# A minibinder for the [ribosomal protein bS18]-alanine N-acetyltransferase of Ezakiella

Target sequence: MNLRTLEKNDVHWVGKIASEIFHTDDVESFFKNENYKIIGIENVAFAIFQFVAGEAEIIYIAVRDEFRRQGIGGKMLEYFIENFKPESIFLEVRDSNINAQKMYKKYNFKNIGMRKGYYEGGENALLMEWKIC

Starting binder: MDILERWYKRRIKRLEEKLERLKAEGGARSASEAEAIARILANVKIQYAYYLLGEVPPRKPYAAQN

Predicted complex (target, then binder):
């Protein structure tokens, strides 16, 4: 599987995965804005980061169901850190998403807080941060 | 002060310092990055204000997806 930085001609397959997993109908805008970096494995997985002057935030990180639990999410984090060299990475994740939380902790993300009732249905958002030092 | 309040204060300070450095550097790239950092800083300050009021900030368009 070839993990790479994605470009505008990847919008269609990224949009298909985003629709399947996140029920979103607009990923094209991220490809048009230089403040976002998009990486992935064609038809398998993608991640979208906001990245400006060393400051990063995870917008989406998605792996299709049939490819999960093969460490692909972690490989995308490694790729981003190695190739873009962020100073920090911030994220918000559902309190119930235990697998994603375990992956982030494995990659040295720290719990920095919680937004109570942030998601639909009143579910909390766990806030996590990775810093280079 | 709790962990999240300390984090907001540190993040705001870091972004303010970065914005100052980018403005001082000059040039088209640094100016573009300064504008983007200024927008990020404004958003973090808004989130911090909601936190201090004990309120939930407006959901980002993509935040419901995690």

All structures and binding effects here are model predictions, and experiments might show something different.

## The first helix and the C-terminal loop

The first variant combines L4E in the binder's first helix with K60R and Q65R in its C-terminal loop. It is a better predicted binder and becomes the baseline. E4 gives up leucine's contact with target L127 but hydrogen-bonds to the backbone of target M114, which may help anchor the helix. R60 keeps a salt bridge to target E57 while losing lysine's links to E92 and Y118, and R65 stays against target F22. No single replacement can be credited.

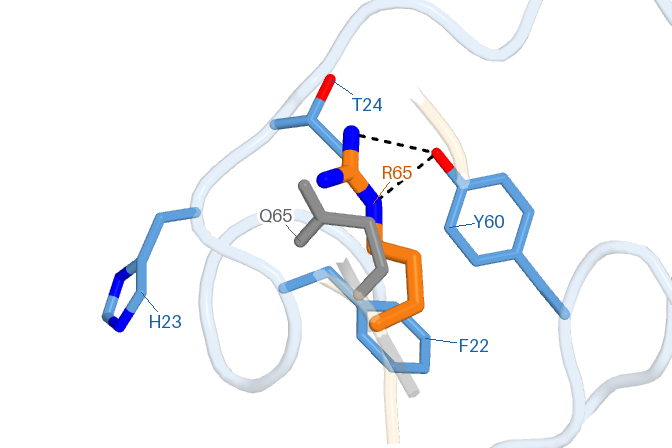
Q65R near target F22, T24 and Y60, with the old side chain in gray, the new one in orange and target residues in blue. In every panel, a dashed line is a polar contact in that particular model; the text goes by what most predictions agree on, which may be fewer bonds.

With E33W, A63F and N66Q, predicted binding is about the same, and the baseline stands. W33 reaches target A53 as well as V52, F63 rests against target E57, I59 and E92, and Q66 hydrogen-bonds to target Y104. The added contacts bring no net benefit.

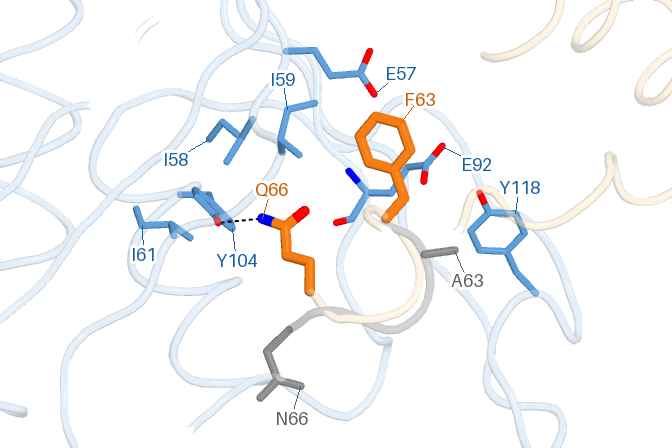
N66Q and A63F with target E57, I59, E92 and Y104.

## The second helix and target V52

E33R and I40W, both in the second helix, give a poorer predicted binder and are not kept. R33 meets target V52 as glutamate did. W40 extends beyond target Q50 and V52 to E55, A56 and E57, hydrogen-bonding to the last. However, binder S32 loses its hydrogen bond to target E34, and binder I37 leaves target A53. The bulky indole may be unseating the helix.

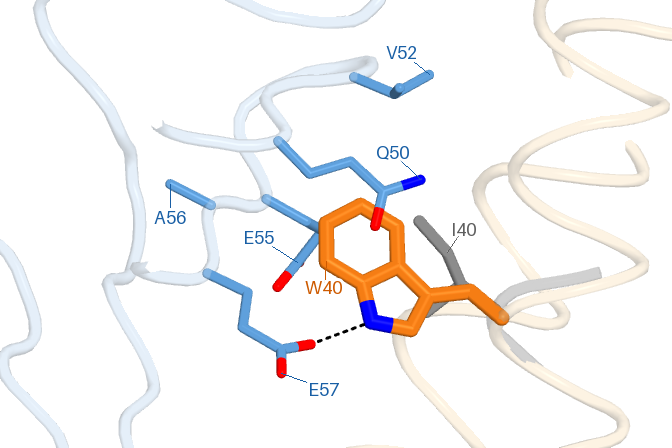
I40W with target Q50, V52, E55 and E57.

The variant carrying I37K and R60S is a far poorer predicted binder and is set aside. K37 hydrogen-bonds to target N35, but brings a charge to the nonpolar patch where isoleucine covered target V52 and A53. Serine at 60 cannot replace the salt bridge to target E57. The binder shifts, and its E4 leaves target G113 and M114. Either replacement could be responsible.

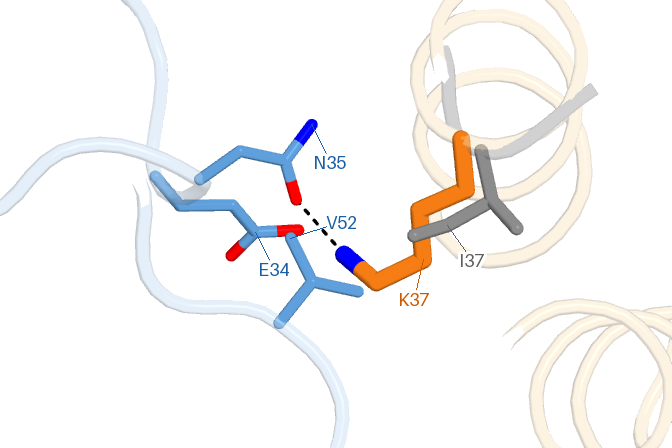
I37K with target E34, N35 and V52, the old binder laid onto the new pose.

E33D with R65V leaves predicted binding essentially level, so the baseline stays. The shorter D33 still touches target V52. V65 trades target F22 for I61 and Y104, and binder N66 gains a backbone hydrogen bond with target I61. The tail seems to have more than one acceptable resting place.

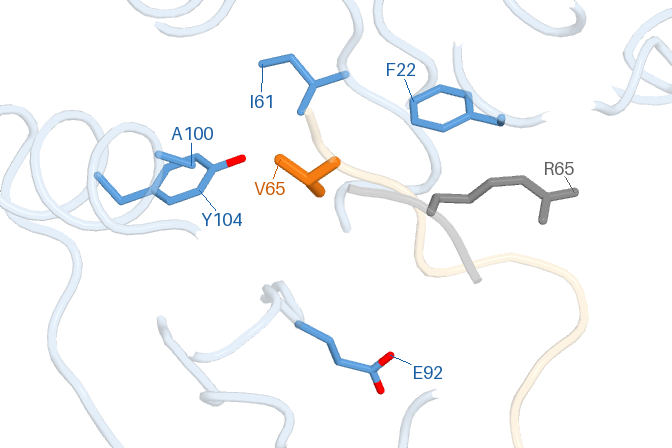
R65V with target F22, I61 and Y104, the old binder laid onto the new pose.

## Around target R115 and the binder's tail

E4L, Y8E and N66F together make a far poorer predicted binder, which is dropped. L4 returns to target L127 at the cost of the hydrogen bond to M114. E8 forms a salt bridge with target R115, while binder P57 loses its contact with that arginine. F66 settles against target I61, A100 and Y104. The new contacts look favorable, so the loss may lie in the weakened anchoring around target M114 and R115.

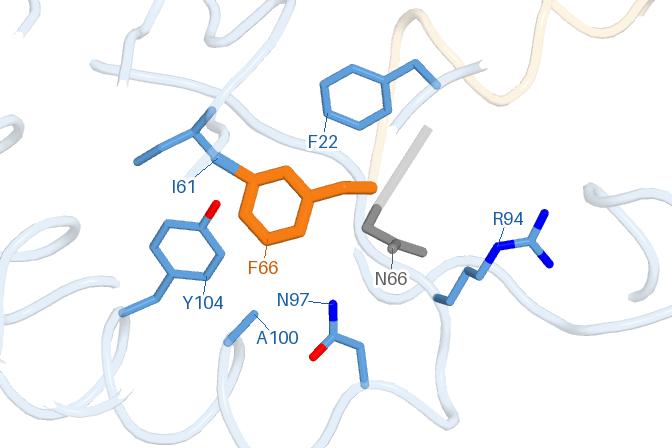
N66F with target I61, A100 and Y104.

A variant with E33Q, V56I and A64E is neither a better nor a poorer predicted binder, and is not adopted. Q33 remains on target V52, and I56 adds target G117 to valine's contact with Y118. E64 forms a salt bridge with target R94 but also lies near target E120, so attraction and repulsion may cancel.

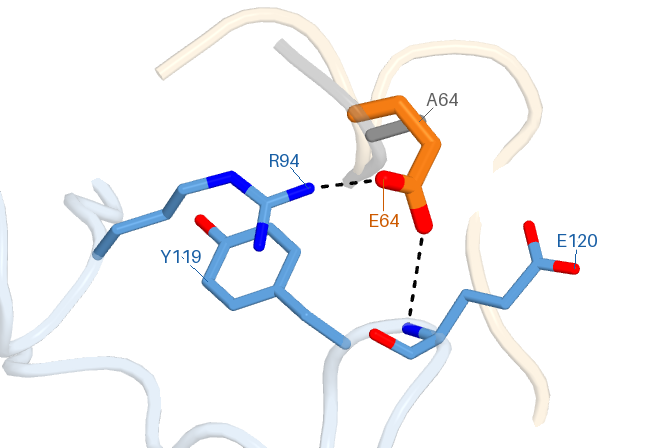
A64E with target R94, Y119 and E120.

Q47E and R65Q make little difference to predicted binding, and the baseline holds. E47, in the second helix, turns a hydrogen bond with target R115 into a salt bridge, but sits near the like charge of target E92. Q65 only grazes target F22, where arginine made firmer contact. Here too, a new charge pair comes with a potentially repulsive neighbor.

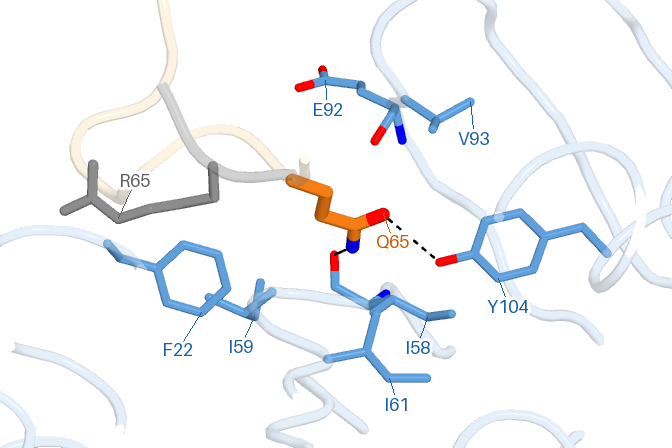
R65Q with target F22, I59 and I61.

Combining E4A, Y8I and Q47T yields a far poorer predicted binder, and none is retained. The model cannot place this variant reliably, so its contacts are unknown. In the baseline, E4 bonds to target M114, Q47 bonds to target R115, and Y8 lies loosely beside R115 and L127. Changing all three plausibly removes too much support from one stretch of the target.

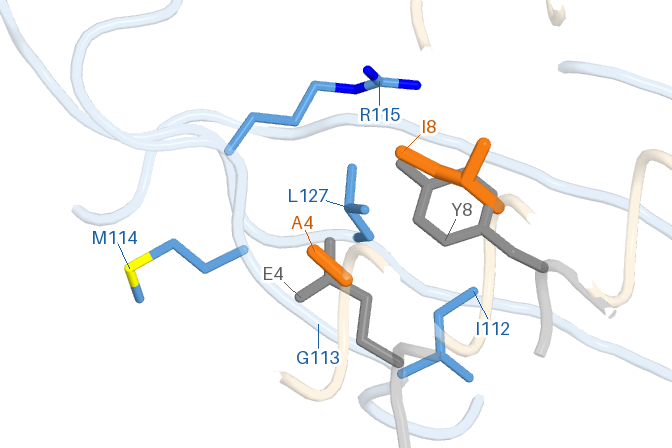
E4A and Y8I with target G113, M114, R115 and L127.

The variant with Y8K, L22R and E33Q is also a far poorer predicted binder and is discarded. K8 puts a positive charge near target R115, and binder Q47 no longer lies closely against that residue. R22, like the leucine before it, only brushes target A53, and Q33 loosens from target V52. Since both charges and an aliphatic side chain at position 8 accompany large losses, the tyrosine itself may matter more than its light contacts suggest, though it is never replaced alone.

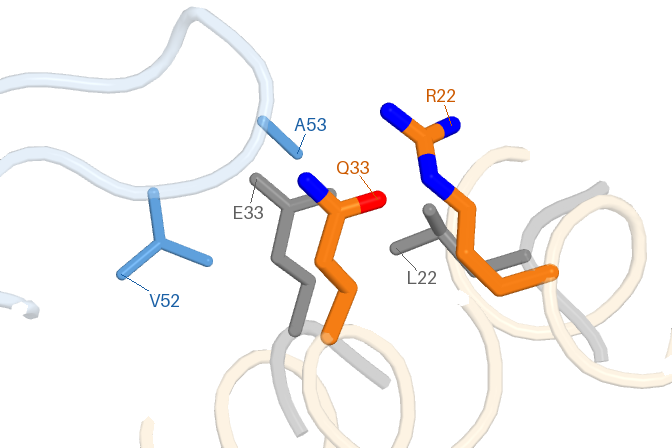
E33Q and L22R with target V52 and A53.

## Target E55, E57 and the tyrosine loop

Pairing L15R with R60Q produces a far poorer predicted binder, leaving the baseline in place. R15, in the first helix, forms a salt bridge with target E55, which leucine simply rested against. Q60 loses the bridge to target E57. Although binder R11 takes up that glutamate, binder E4 comes away from target G113 and M114, and binder W7 from target E129. The resemblance to the R60S variant suggests that a positive charge at 60 helps hold the whole binder in position.

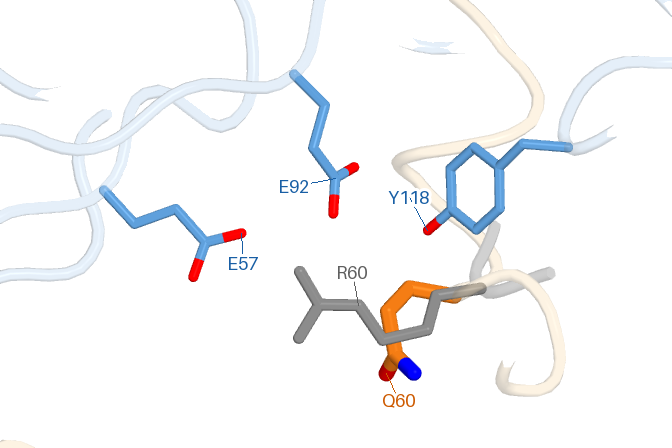
R60Q with target E57, E92 and Y118.

R39M and R59F give a comparable predicted binder and are not carried forward. R39, in the second helix, is only marginally in contact with target N35, and methionine finds no lasting partner. F59 keeps target Y118 but gives up Y119 and E120. Arginine appears dispensable at both positions.

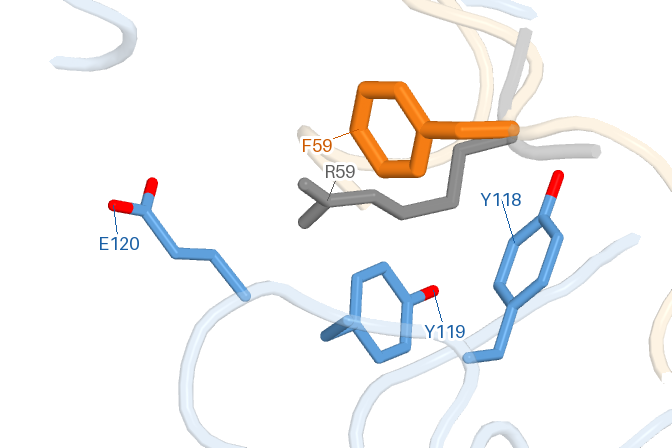
R59F with target Y118, Y119 and E120.

With R11I, A36T and R39Y, the design is a poorer predicted binder, so the baseline remains. I11 sits loosely by target E55 without arginine's complementary charge, and Y39 makes no stable contact. T36 adds a hydrogen bond to target N35, but binder I40 lifts off target Q50 and V52, and binder S32 loses target E34. A branched side chain at 36 may hold the second helix away from the surface.

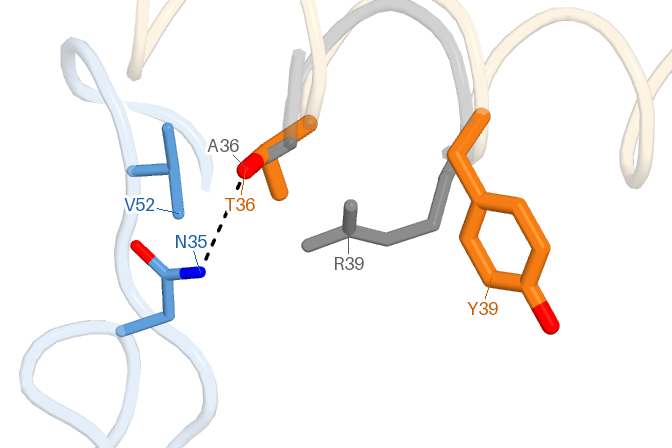
A36T and R39Y with target N35 and V52.

Predicted binding is roughly unchanged by K23R, R59L and N66P, and the baseline is kept. Position 23 stays clear of the target with either side chain, and P66 gives up only the faint contacts of asparagine. L59 preserves contact with target Y118 and Y119 while leaving E120, suggesting that the nonpolar stem of arginine is the useful part here.

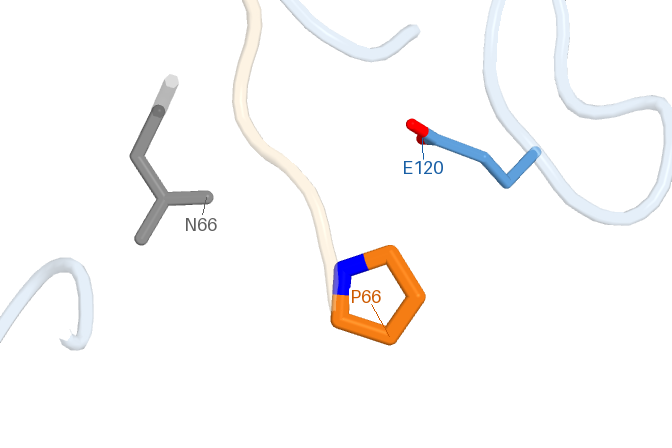
N66P with target E120, the old binder laid onto the new pose.

R11V, P57D and A63L result in a far poorer predicted binder and are rejected. No dependable arrangement of the complex emerges, so any explanation is tentative. P57 normally lies against target R115, and its ring may shape the loop in a way aspartate cannot. V11 removes a positive charge near target E55. Bulk at 63, beside target E92, Y118 and Y119, is a less obvious cause, since the A63F variant held level.

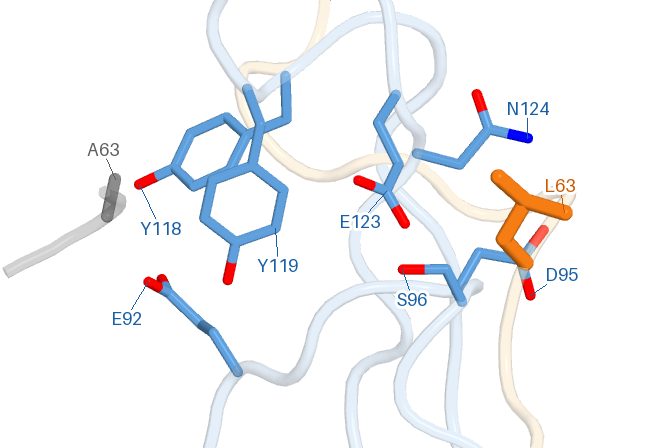
A63L with target E92, Y118 and Y119, the variant laid onto the earlier design's pose.

## The acidic edge and the loop backbone

S32R with A64G is a better predicted binder and becomes the baseline. At the start of the second helix, R32 replaces serine's hydrogen bond to target E34 with a salt bridge and side-chain packing. G64 makes only light contact, as alanine did, but binder R65 and N66 gain hydrogen bonds to the backbone of target I61 and E92. Glycine's flexibility may let the tail settle, though the two effects cannot be separated.

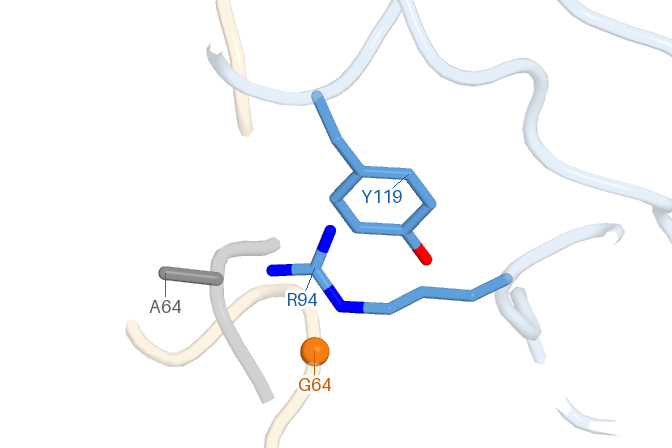
A64G with target R94 and Y119.

Added to that baseline, R11K, V56T and R59L give a better predicted binder and are kept. K11 forms a salt bridge with target E55, which arginine only approached. T56 retains valine's contact with target Y118, and its hydroxyl offers a way to make the new hydrogen bond to the backbone of target K116. L59 stays on target Y118 and Y119 but forfeits a salt bridge to E120 and a hydrogen bond to Y118. Because R59L appeared earlier in a level variant, K11 and T56 are the likelier contributors.

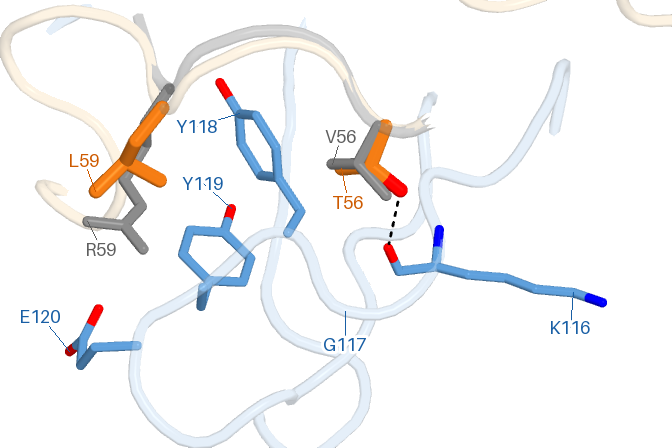
R59L and V56T with target K116, Y118, Y119 and E120.

## What the target favors

The best design carries L4E, R11K, S32R, V56T, R59L, K60R, A64G and Q65R. It is a far better predicted binder than the starting sequence, with a confidently modelled interface.

Final binder: MDIEERWYKRKIKRLEEKLERLKAEGGARSAREAEAIARILANVKIQYAYYLLGETPPLRPYAGRN

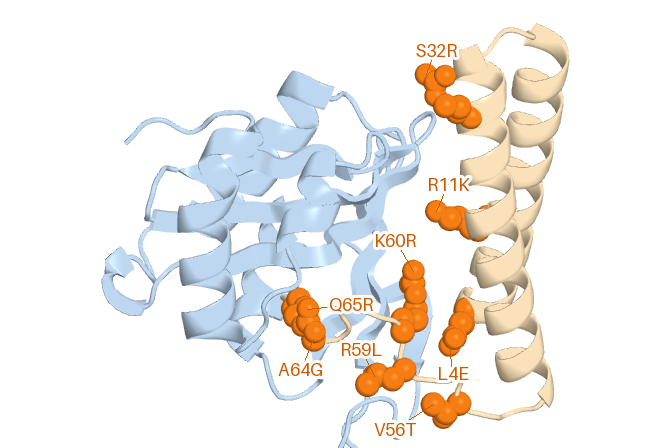
The whole final complex, with the target in pale blue, the binder in pale orange and side chains that differ from the start as orange spheres.

The predictions favor positive side chains facing the target's glutamates: binder K11, R14 and K18 around target E55, binder R32 at target E34, and binder R60 at target E57 and E92. Nonpolar contacts complete the core, with binder W7 on target F90 and I112, and compact binder A36, I37 and I40 around target V52.

Along target M114 to Y119, the favored pattern is backbone hydrogen bonding from binder E4 and T56, supported by binder Y8, Q47 and P57 and a side chain with nonpolar bulk at 59. Glycine at 64 accompanies a tail that bonds to the target's backbone, while binder positions 33, 65 and 66 accept varied side chains.

Although no replacement is tested alone, the predictions argue against neutralizing binder position 60, replacing Y8 or P57, putting a nonpolar residue at 11, enlarging 36 or 40, or charging 37. New contacts tend not to help when established ones are lost to make them.